# Design review: a minibinder against a Nematostella AMP-binding enzyme domain

Target, the AMP-binding enzyme C-terminal domain-containing protein of Nematostella vectensis: MNDDDFGELSVVPGCEVKIVGDGDEVVPRGTPGEICVRSAMVFSEYVGNPEATKQAKTATGWFRLGDIGVMNESGKVKVLGRKKDFIKRATLKISSLQIEKVILGHADVSDAVVFGVPDQQLHEEICACVILKAANNDRGLEVRLAELEAWCSEQFPPEADGLSLKPRYMLLVKTFPSGNTGKVDRQAMRDLAMQKLGISG

Starting minibinder, 72 residues: GRRIESVRVDDDGIIIIKAGDYDDFESLLKFFFAIVEAVKEYKKDDDDDDDEDEDKELFKVFLLLFNLFKNR

Predicted starting complex, target first:
């Protein structure tokens, strides 16, 4: 089964769906972009909150879901994740959750959070914060670090343009900050990482 | 060269790794030694240095990184 907590969306009667790029242009099928919907029911649900309606609605009455998705040739939409969970590197949108999933596949990793940090040349670069499993007597820390580096290099080989999805920065931390829900406070983790890297936002 | 690869530890015990590029043997050695130095700094507050076969572990580290270089 794919890693698709986001699943596929079927178009229901009375709703229109399109996938748009940064300029609100419809992108070709197979190209990821922001999912937009248009329906009378969507407008009714937001009438009581004009600020949210303005921020979510395009100039042509389309409602932005805040998700990134891709439409196939049959018109079905696969949800790839929340817009905020994508890293903009150069002209690409990179799923931070996919990178997290790969890193979590390493036997020595207990938890991982991935996000974009500012980069002067590429707009953003990939940063991973990782909690390793508890130490044992069998391997020294030097070996553990080298094994993690080797794993990431193997899992994230260079692409045709010479760039790879391997995180440019990795912070090995003991804990992640918790948010209001008891889950990782990703913004706080990103802020801490930027501070430690000397990156200003 | 001008590519800065670093492995370091900060005052809070966070190990920070900037990904290396193993285009040549010199870059491999720089990254290897960055790992060694960062781990020494990470451990400096331990009162015991019961290094158990530390040379064997450092050789394993070198071999792991060398395999990355060789397989490019």
């Amino acid at each position: 089964m794919n890693d698709d907590d986001f699943g596929e969306l079927s178009v229901v009667p009375g709703c229109e769906v399109k996938i748009v790029g940064d300029g609100d242009e419809v992108v070709p099928r197979g190209t990821p972009g922001e999912i937009c919907v248009r329906s009378a029911m969507v407008f009714s649900e937001y009438v009581g909150n004009p600020e949210a309606t303005k921020q979510a609605k395009t100039a042509t009455g389309w409602f932005r879901l805040g998700d990134i998705g891709v439409m196939n040739e049959s018109g079905k939409v696969k949800v790839l994740g929340r817009k905020k969970d994508f890293i903009k590197r150069a002209t690409l949108k990179i799923s931070s959750l996919q990178i997290e999933k790969v890193i979590l596949g390493h036997a020595d990793v207990s938890d991982a959070v991935v996000f974009g940090v500012p980069d002067q040349q590429l707009h953003e670069e990939i940063c991973a914060c990782v909690i390793l499993k508890a130490a044992n007597n069998d391997r020294g820390l030097e070996v553990r670090l080298a094994e993690l580096e080797a794993w990431c290099s193997e899992q994230f080989p260079p692409e045709a343009d010479g760039l790879s999805l391997k995180p440019r920065y990795m912070l090995l931390v003991k804990t992640f900050p918790s948010g209001n829900t008891g889950k990782v406070d990703r913004q706080a983790m990103r802020d801490l990482a930027m501070q430690k890297l000397g990156i200003s936002g | 060269g001008r590519r800065i690869e670093s492995v370091r530890v900060d005052d809070d015990g966070i190990i920070i790794i900037k990904a290396g590029d193993y285009d040549d043997f010199e870059s491999l050695l720089k990254f290897f030694f960055a790992i060694v130095e960062a781990v020494k700094e990470y451990k400096k507050d331990d009162d015991d240095d019961d290094d158990e076969d530390e040379d064997k572990e450092l050789f394993k580290v070198f071999l792991l990184l060398f395999n990355l270089f060789k397989n490019r």

The site combines an exposed strand with a neighboring helix. The binder's second strand pairs with the target's strand at Met170 and Leu172, while its two helices lie against the target helix spanning Leu141 to Ser153. At one edge, binder Asp10 and Asp12 form salt bridges with target Lys196.

Every structure here is predicted, and every effect comes from comparing modelled interfaces, not from measurement. Each trial modifies the parent sequence, meaning the best design so far.

## The helical face and the paired strand

Trial 1 makes E54T and L64I in the binder's second helix. Glu54 sits near the like-charged target Glu142, and Leu64 rests on target Ala146 and Glu147. Predicted binding is improved, and both changes enter the parent sequence. Thr54 makes no lasting contact, while Ile64 keeps the leucine's partners. Relief of charge repulsion is a plausible reason, though neither change is tested alone.

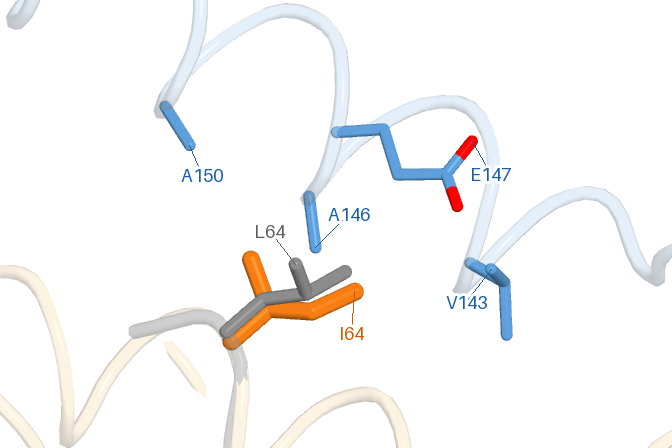
L64I, with the old side chain in gray, the new one in orange, and target Val143, Ala146, Glu147 and Ala150 in blue. The close-ups each come from a single predicted structure, whose polar contacts are dashed; only those that persist from model to model count as bonds in the text.

Trial 2 combines I15M, I17K, I35L and E57A. On the binder's strand, Ile15 pairs with target Leu172 and touches Leu145, and Ile17 pairs with Met170. In its helices, Ile35 contacts target Glu142, Leu145 and Ala146, while Glu57 touches Val143 and hydrogen-bonds to the Gly140 backbone. The variant is predicted to bind far more weakly and is dropped. It cannot be placed reliably on the target. A lysine in nonpolar surroundings is one suspect among several.

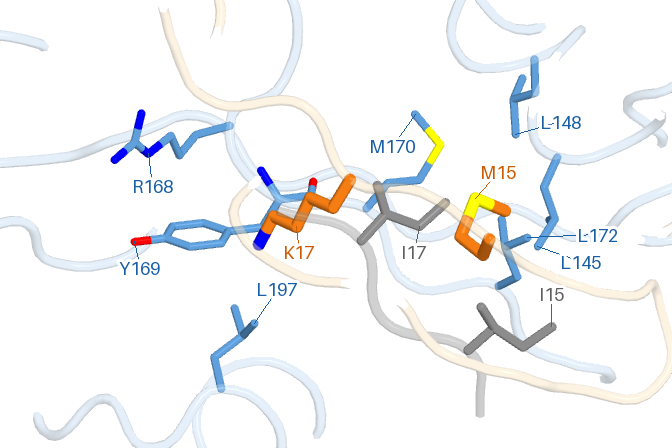
I15M and I17K, overlaid on the parent's pose, near target Leu145, Met170 and Leu172.

Trial 3 makes I35Q and Y42V in the binder's first helix, where Ile35 meets target Glu142, Leu145 and Ala146, and Tyr42 covers Leu141. Predicted binding is sharply reduced, so the parent sequence stays. No dependable complex emerges, but a more polar residue at 35 and a smaller one at 42 could both erode hydrophobic packing.

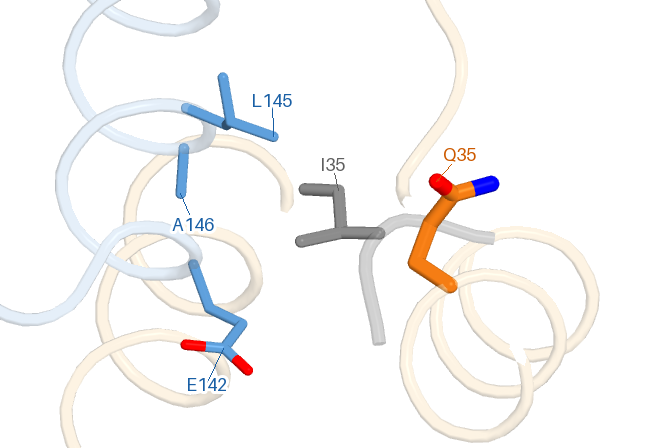
I35Q, overlaid on the parent's pose, facing target Glu142, Leu145 and Ala146.

Trial 4 pairs K43V with I64F. Binder Lys43 only grazes target Glu142, and Ile64 lies on Ala146 and Glu147. The pair is predicted to be very harmful and is not kept. Val43 has no stable partner, while Phe64 retains the old contacts and reaches target Ala150. Other contacts shift: binder Leu58 leaves target Glu142, and binder Glu57 approaches that like charge. The ring may be too bulky for the helices to sit as before.

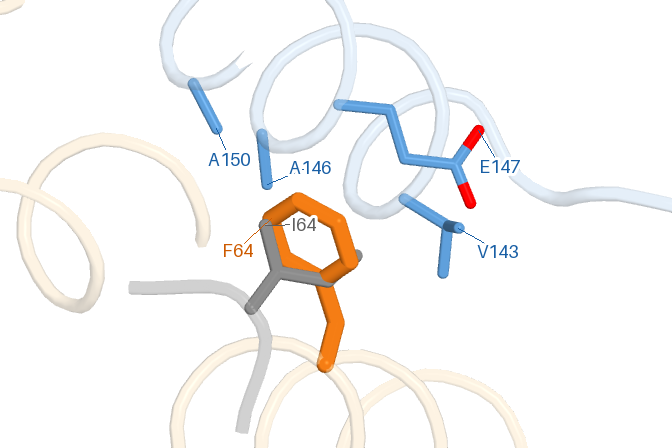
I64F beside target Val143, Ala146, Glu147 and Ala150.

Trial 5 makes I15A and R72S. Binder Ile15 nestles against target Leu145 and Leu172, whereas the terminal Arg72 has no regular contact. These changes are predicted to weaken binding greatly and are discarded. The binder's position becomes uncertain. I15A is the likelier cause, since alanine favors strands less and cannot fill the space between the target's strand and helix as isoleucine does.

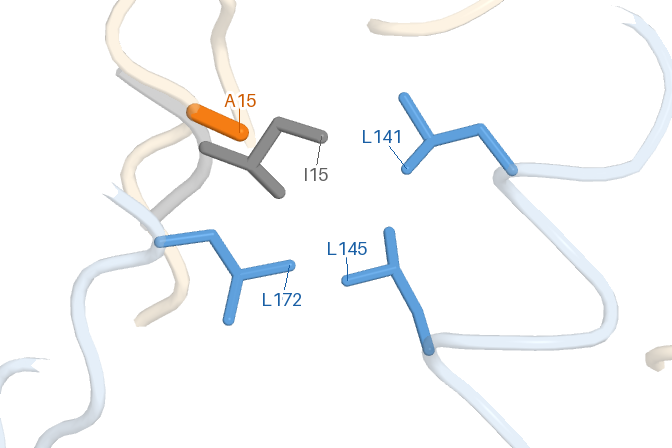
I15A with target Leu141, Leu145 and Leu172.

## Around target Gly140 and Arg168

Trial 6 makes E57N and R72L. Binder Glu57 hydrogen-bonds to the backbone of target Gly140 and touches Val143, and Arg72 has no fixed partner. Predicted binding is essentially unchanged, and the parent sequence is retained. Asn57 keeps the Val143 contact without the hydrogen bond, and Leu72 stays free. That bond therefore seems dispensable here.

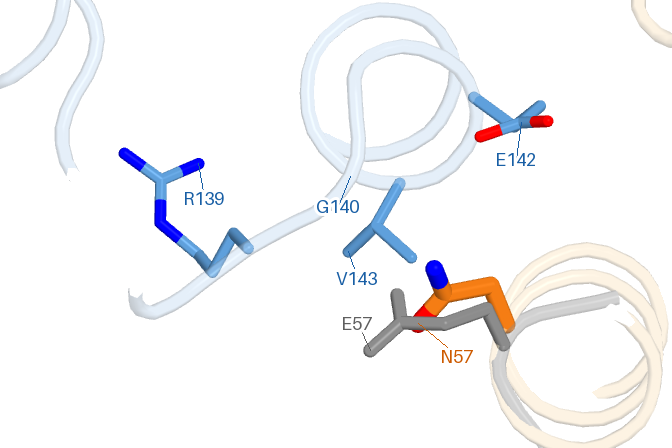
E57N near target Arg139, Gly140, Glu142 and Val143.

Trial 7 combines F31M with E57F, replacing the binder ring that lies on target Glu149 and the carboxylate beside target Gly140. The combination is predicted to be strongly deleterious and is set aside. Without a trustworthy bound structure, the cost could lie in removing the ring at 31, crowding the target loop from 57, or both.

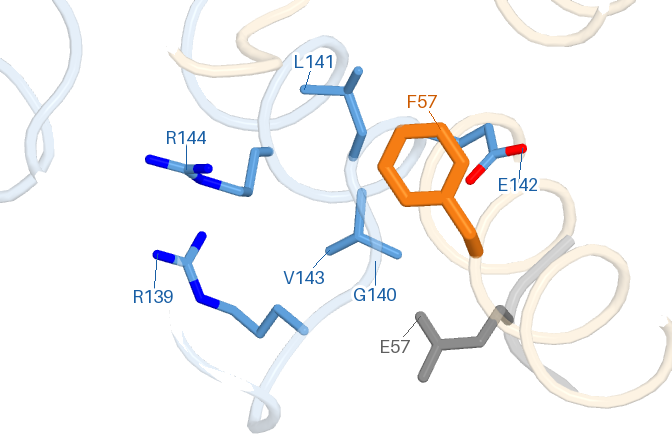
E57F, overlaid on the parent's pose, beside target Arg139 through Arg144.

Trial 8 makes L65V and R72M. In the binder's second helix, Leu65 touches target Ala146, while Arg72 remains unengaged at the chain end. The changes are predicted to be harmless but bring no clear gain and are not adopted. Neither new residue contacts the target consistently. Some packing is lost elsewhere, perhaps offset by a new salt bridge from binder Arg3 to target Glu125.

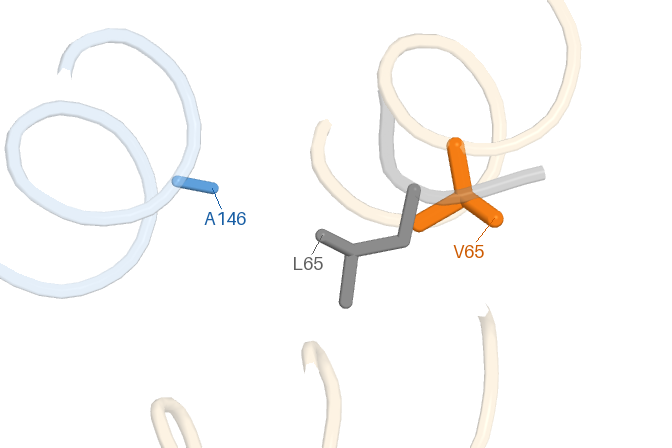
L65V opposite target Ala146.

Trial 9 makes K18I and K43Y. Binder Lys18, at the end of the paired strand, lies on target Tyr169 near the like-charged Arg168, and Lys43 brushes target Glu142. Predicted binding is greatly reduced, and neither change is kept. No reliable arrangement is available to explain this, but removing an apparent charge conflict evidently does not guarantee a gain.

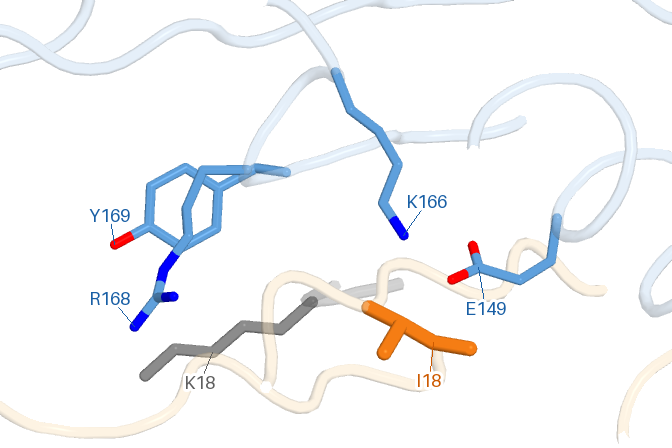
K18I, overlaid on the parent's pose, with target Glu149, Lys166, Arg168 and Tyr169.

Trial 10 pairs Y22M with E57Q. The binder's loop residue Tyr22 both leans on and hydrogen-bonds to target Glu149, and Glu57 engages target Gly140 and Val143. This variant is predicted to bind much more weakly and is dropped. Its placement is unresolved. Methionine lacks the tyrosine hydroxyl, which may matter, but E57Q could also contribute.

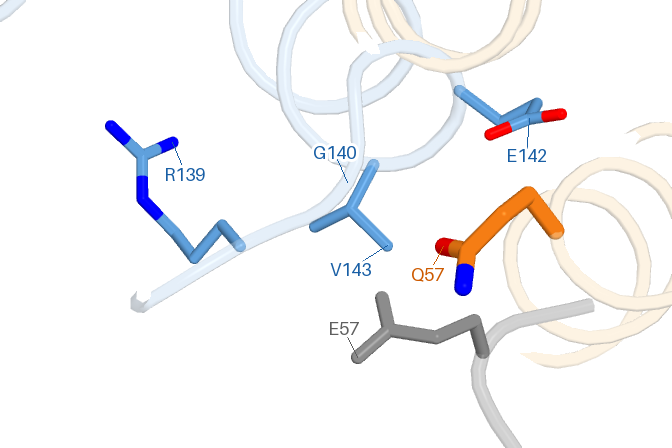
E57Q, overlaid on the parent's pose, near target Arg139, Gly140, Glu142 and Val143.

Trial 11 combines the same E57Q with K18R, changing the binder lysine beside target Arg168 and Tyr169. Together they are predicted to be very harmful, and the parent sequence stands. Arg18 contacts both target residues, with the like charges still close. Gln57 keeps target Val143 but loses the Gly140 bond. Since Asn57 loses that bond without evident cost, a likelier explanation is the pairing of two arginines or a poorer fit of the longer amide.

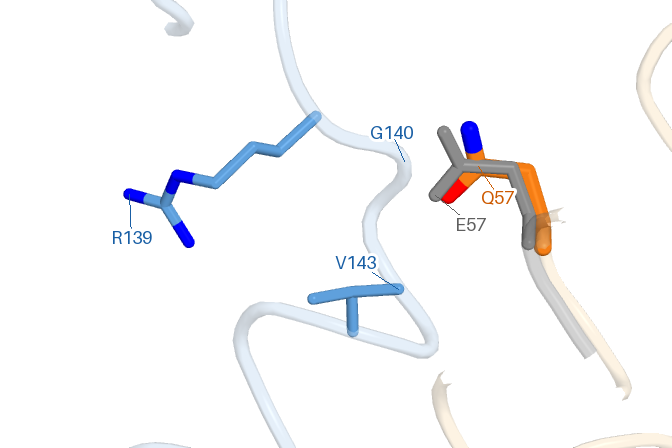
E57Q with target Arg139, Gly140 and Val143.

Trial 12 makes E57D and K60R. Both binder residues touch target Val143, and Glu57 also bonds to the Gly140 backbone. The pair is predicted to strengthen binding and joins the parent sequence. Asp57 preserves both contacts despite lying near the like-charged target Glu142, and Arg60 stays on Val143. A shorter carboxylate may suit the start of the target helix, but such similar contacts do not explain the gain or assign it to either change.

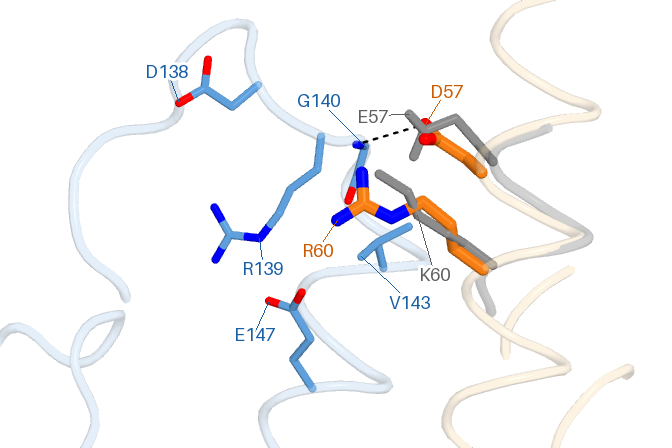
E57D and K60R beside target Asp138, Arg139, Gly140, Val143 and Glu147.

## The strand, its flanking loops and the adjoining helix

Trial 13 combines I4N, I17M, A19L and V61A. Binder Ile4 has no settled contact, Ile17 pairs with the target Met170 backbone, and Ala19 pairs with and touches target Arg168. Binder Val61 meets Glu142, Val143 and Ala146 on the target helix. The set is predicted to be beneficial, and all four changes are carried forward.

The backbone pairing survives, and the longer side chains add packing: Met17 reaches target Leu145, and Leu19 reaches Lys166 and Met170. The backbone of binder Gly20 also gains a hydrogen bond to target Lys166. Ala61 gives up its contact with Ala146, and Asn4 remains free. Fuller packing beside the strand probably helps, although no change is isolated.

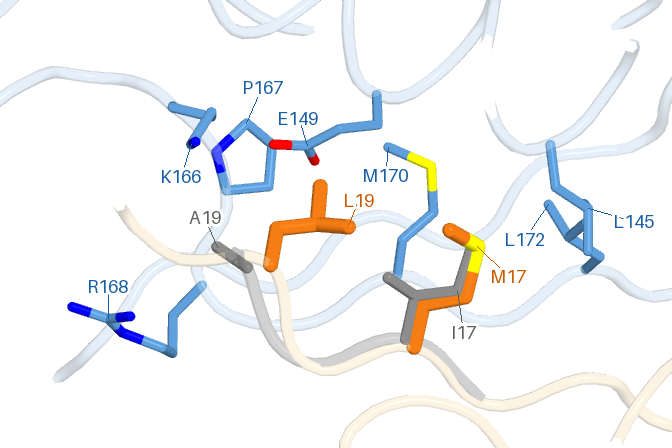
A19L and I17M among target Leu145, Lys166, Arg168 and Met170.

Trial 14 makes G20K and T54Y. Binder Gly20 bonds through its backbone to target Lys166, and Thr54 has no regular partner. The changes are predicted to be neutral and are left out. Lys20 keeps the bond, which needs no particular side chain, and Tyr54 only skims target Glu142. Both side chains appear peripheral.

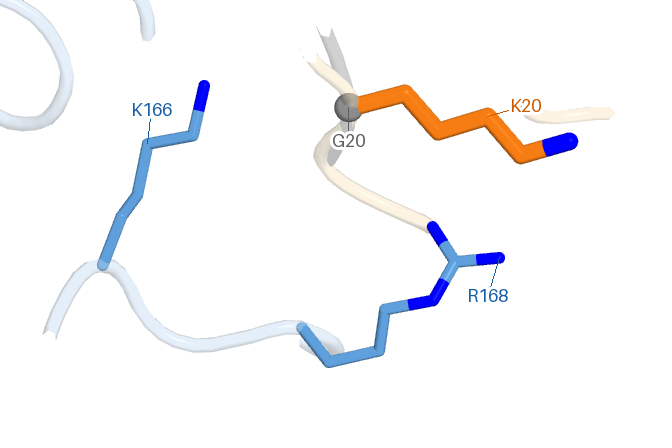
G20K next to target Lys166 and Arg168.

Trial 15 pairs R8K with A61L. Arg8, on the binder's first strand, hydrogen-bonds to the backbone of target Lys196, and Ala61 sits against target Glu142 and Val143. Predicted binding is severely reduced, so the parent sequence stays. Lys8 loses the bond. Leu61 gains no partners, while binder Asp57, Leu58 and Leu65 each lose some packing. The leucine may wedge the helices apart, and the missing bond may add to the cost.

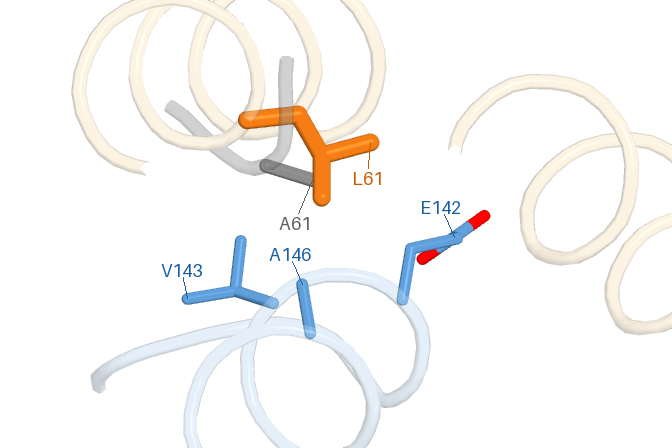
A61L facing target Glu142, Val143 and Ala146.

Trial 16 makes G13T, M17I, D57E and L68E. Binder Gly13 lightly touches target Leu172, Met17 contacts Leu145 and pairs with Met170, Asp57 engages Gly140 and Val143, and Leu68 covers Ala150 and Ser153. The set is predicted to be highly deleterious and is discarded. No convincing complex is modelled. Two changes restore residues that earlier parents accommodate, so suspicion falls more on the new charge at 68 or the loss of glycine at the start of the strand.

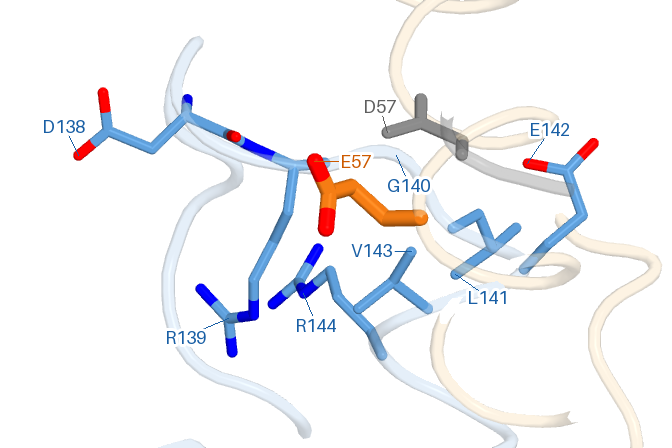
D57E, overlaid on the parent's pose, beside target Asp138 through Arg144.

Trial 17 makes D12Q and I15S. Binder Asp12 forms a salt bridge with target Lys196, and Ile15 both pairs with and rests against target Leu172. The variant is predicted to bind far more weakly and is not kept. Its binding mode is uncertain. The result echoes the variant carrying I15A and suggests that position 15 needs hydrophobic bulk, though losing the charge at 12 may also count.

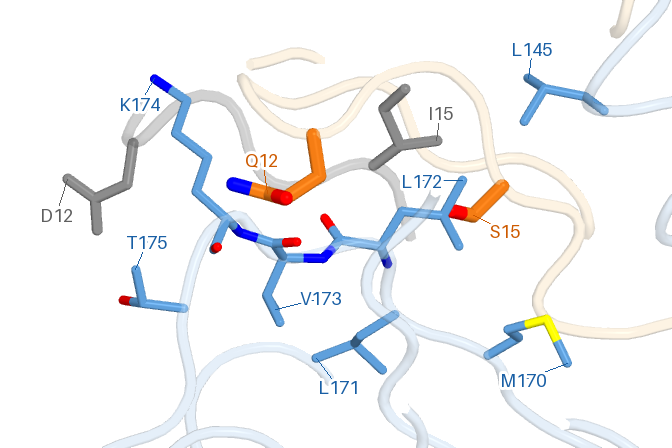
I15S and D12Q with target Leu145 and Met170 through Thr175.

Trial 18 combines I14W with L65V. Binder Ile14 lies on target Leu171 and Val173, and Leu65 now touches both Ala146 and Glu149. The pair is predicted to weaken binding and is dropped. Trp14 keeps the old partners and extends to target Met189, Leu192 and Lys196, while Val65 loses its hold on the target. L65V appears tolerated in trial 8, which points to a poor fit of the tryptophan, but Leu65 may matter more in the present parent sequence.

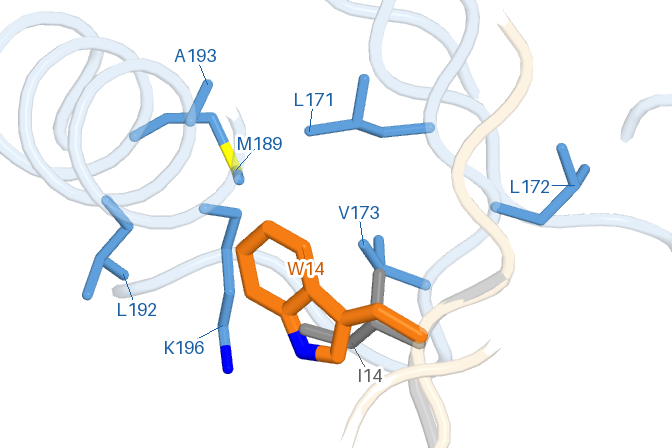
I14W among target Leu171, Val173, Met189, Leu192 and Lys196.

## The whole interface

The best design is the product of trial 13, and it is predicted to bind much more tightly than the starting minibinder. It carries I4N, I17M, A19L, E54T, E57D, K60R, V61A and L64I.

Final sequence: GRRNESVRVDDDGIIIMKLGDYDDFESLLKFFFAIVEAVKEYKKDDDDDDDEDTDKDLFRAFLILFNLFKNR

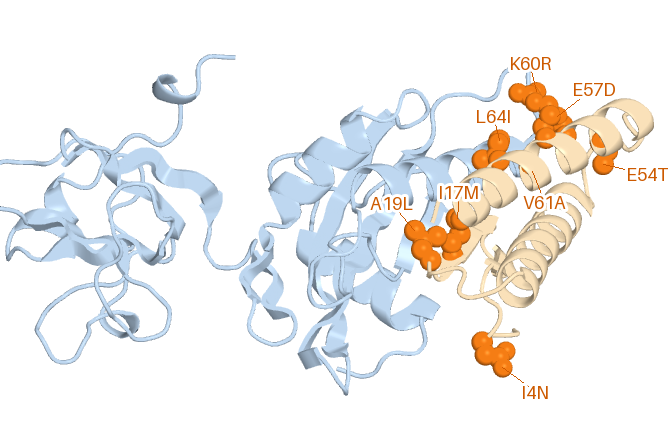
The final complex, with the target in pale blue, the binder in pale orange, and side chains that differ from the start as orange spheres.

The predictions favor a binder strand whose backbone pairs with target Arg168, Met170 and Leu172, supported by nonpolar side chains: isoleucine at binder positions 14 and 15, methionine at 17 and leucine at 19. At the margins, they favor keeping binder Arg8, Asp10 and Asp12 around target Lys196, Lys18 on target Tyr169, and the rings of Tyr22 and Phe31 on target Glu149.

Against the target helix, the favored binder surface is largely hydrophobic, with Ile35, Tyr42, Ile64 and Leu68 alongside a small residue at 61. Near the start of that helix, it has aspartate at 57, arginine at 60 and an uncharged residue at 54. Binder positions 20 and 72 appear permissive.

Because every trial alters several residues, each preference is an inference. Within that limit, the predictions argue against small or polar residues at 15, charges at 17 or 68, a polar residue at 35, and extra bulk at 14, 61 or 64, even where the larger side chain touches more of the target.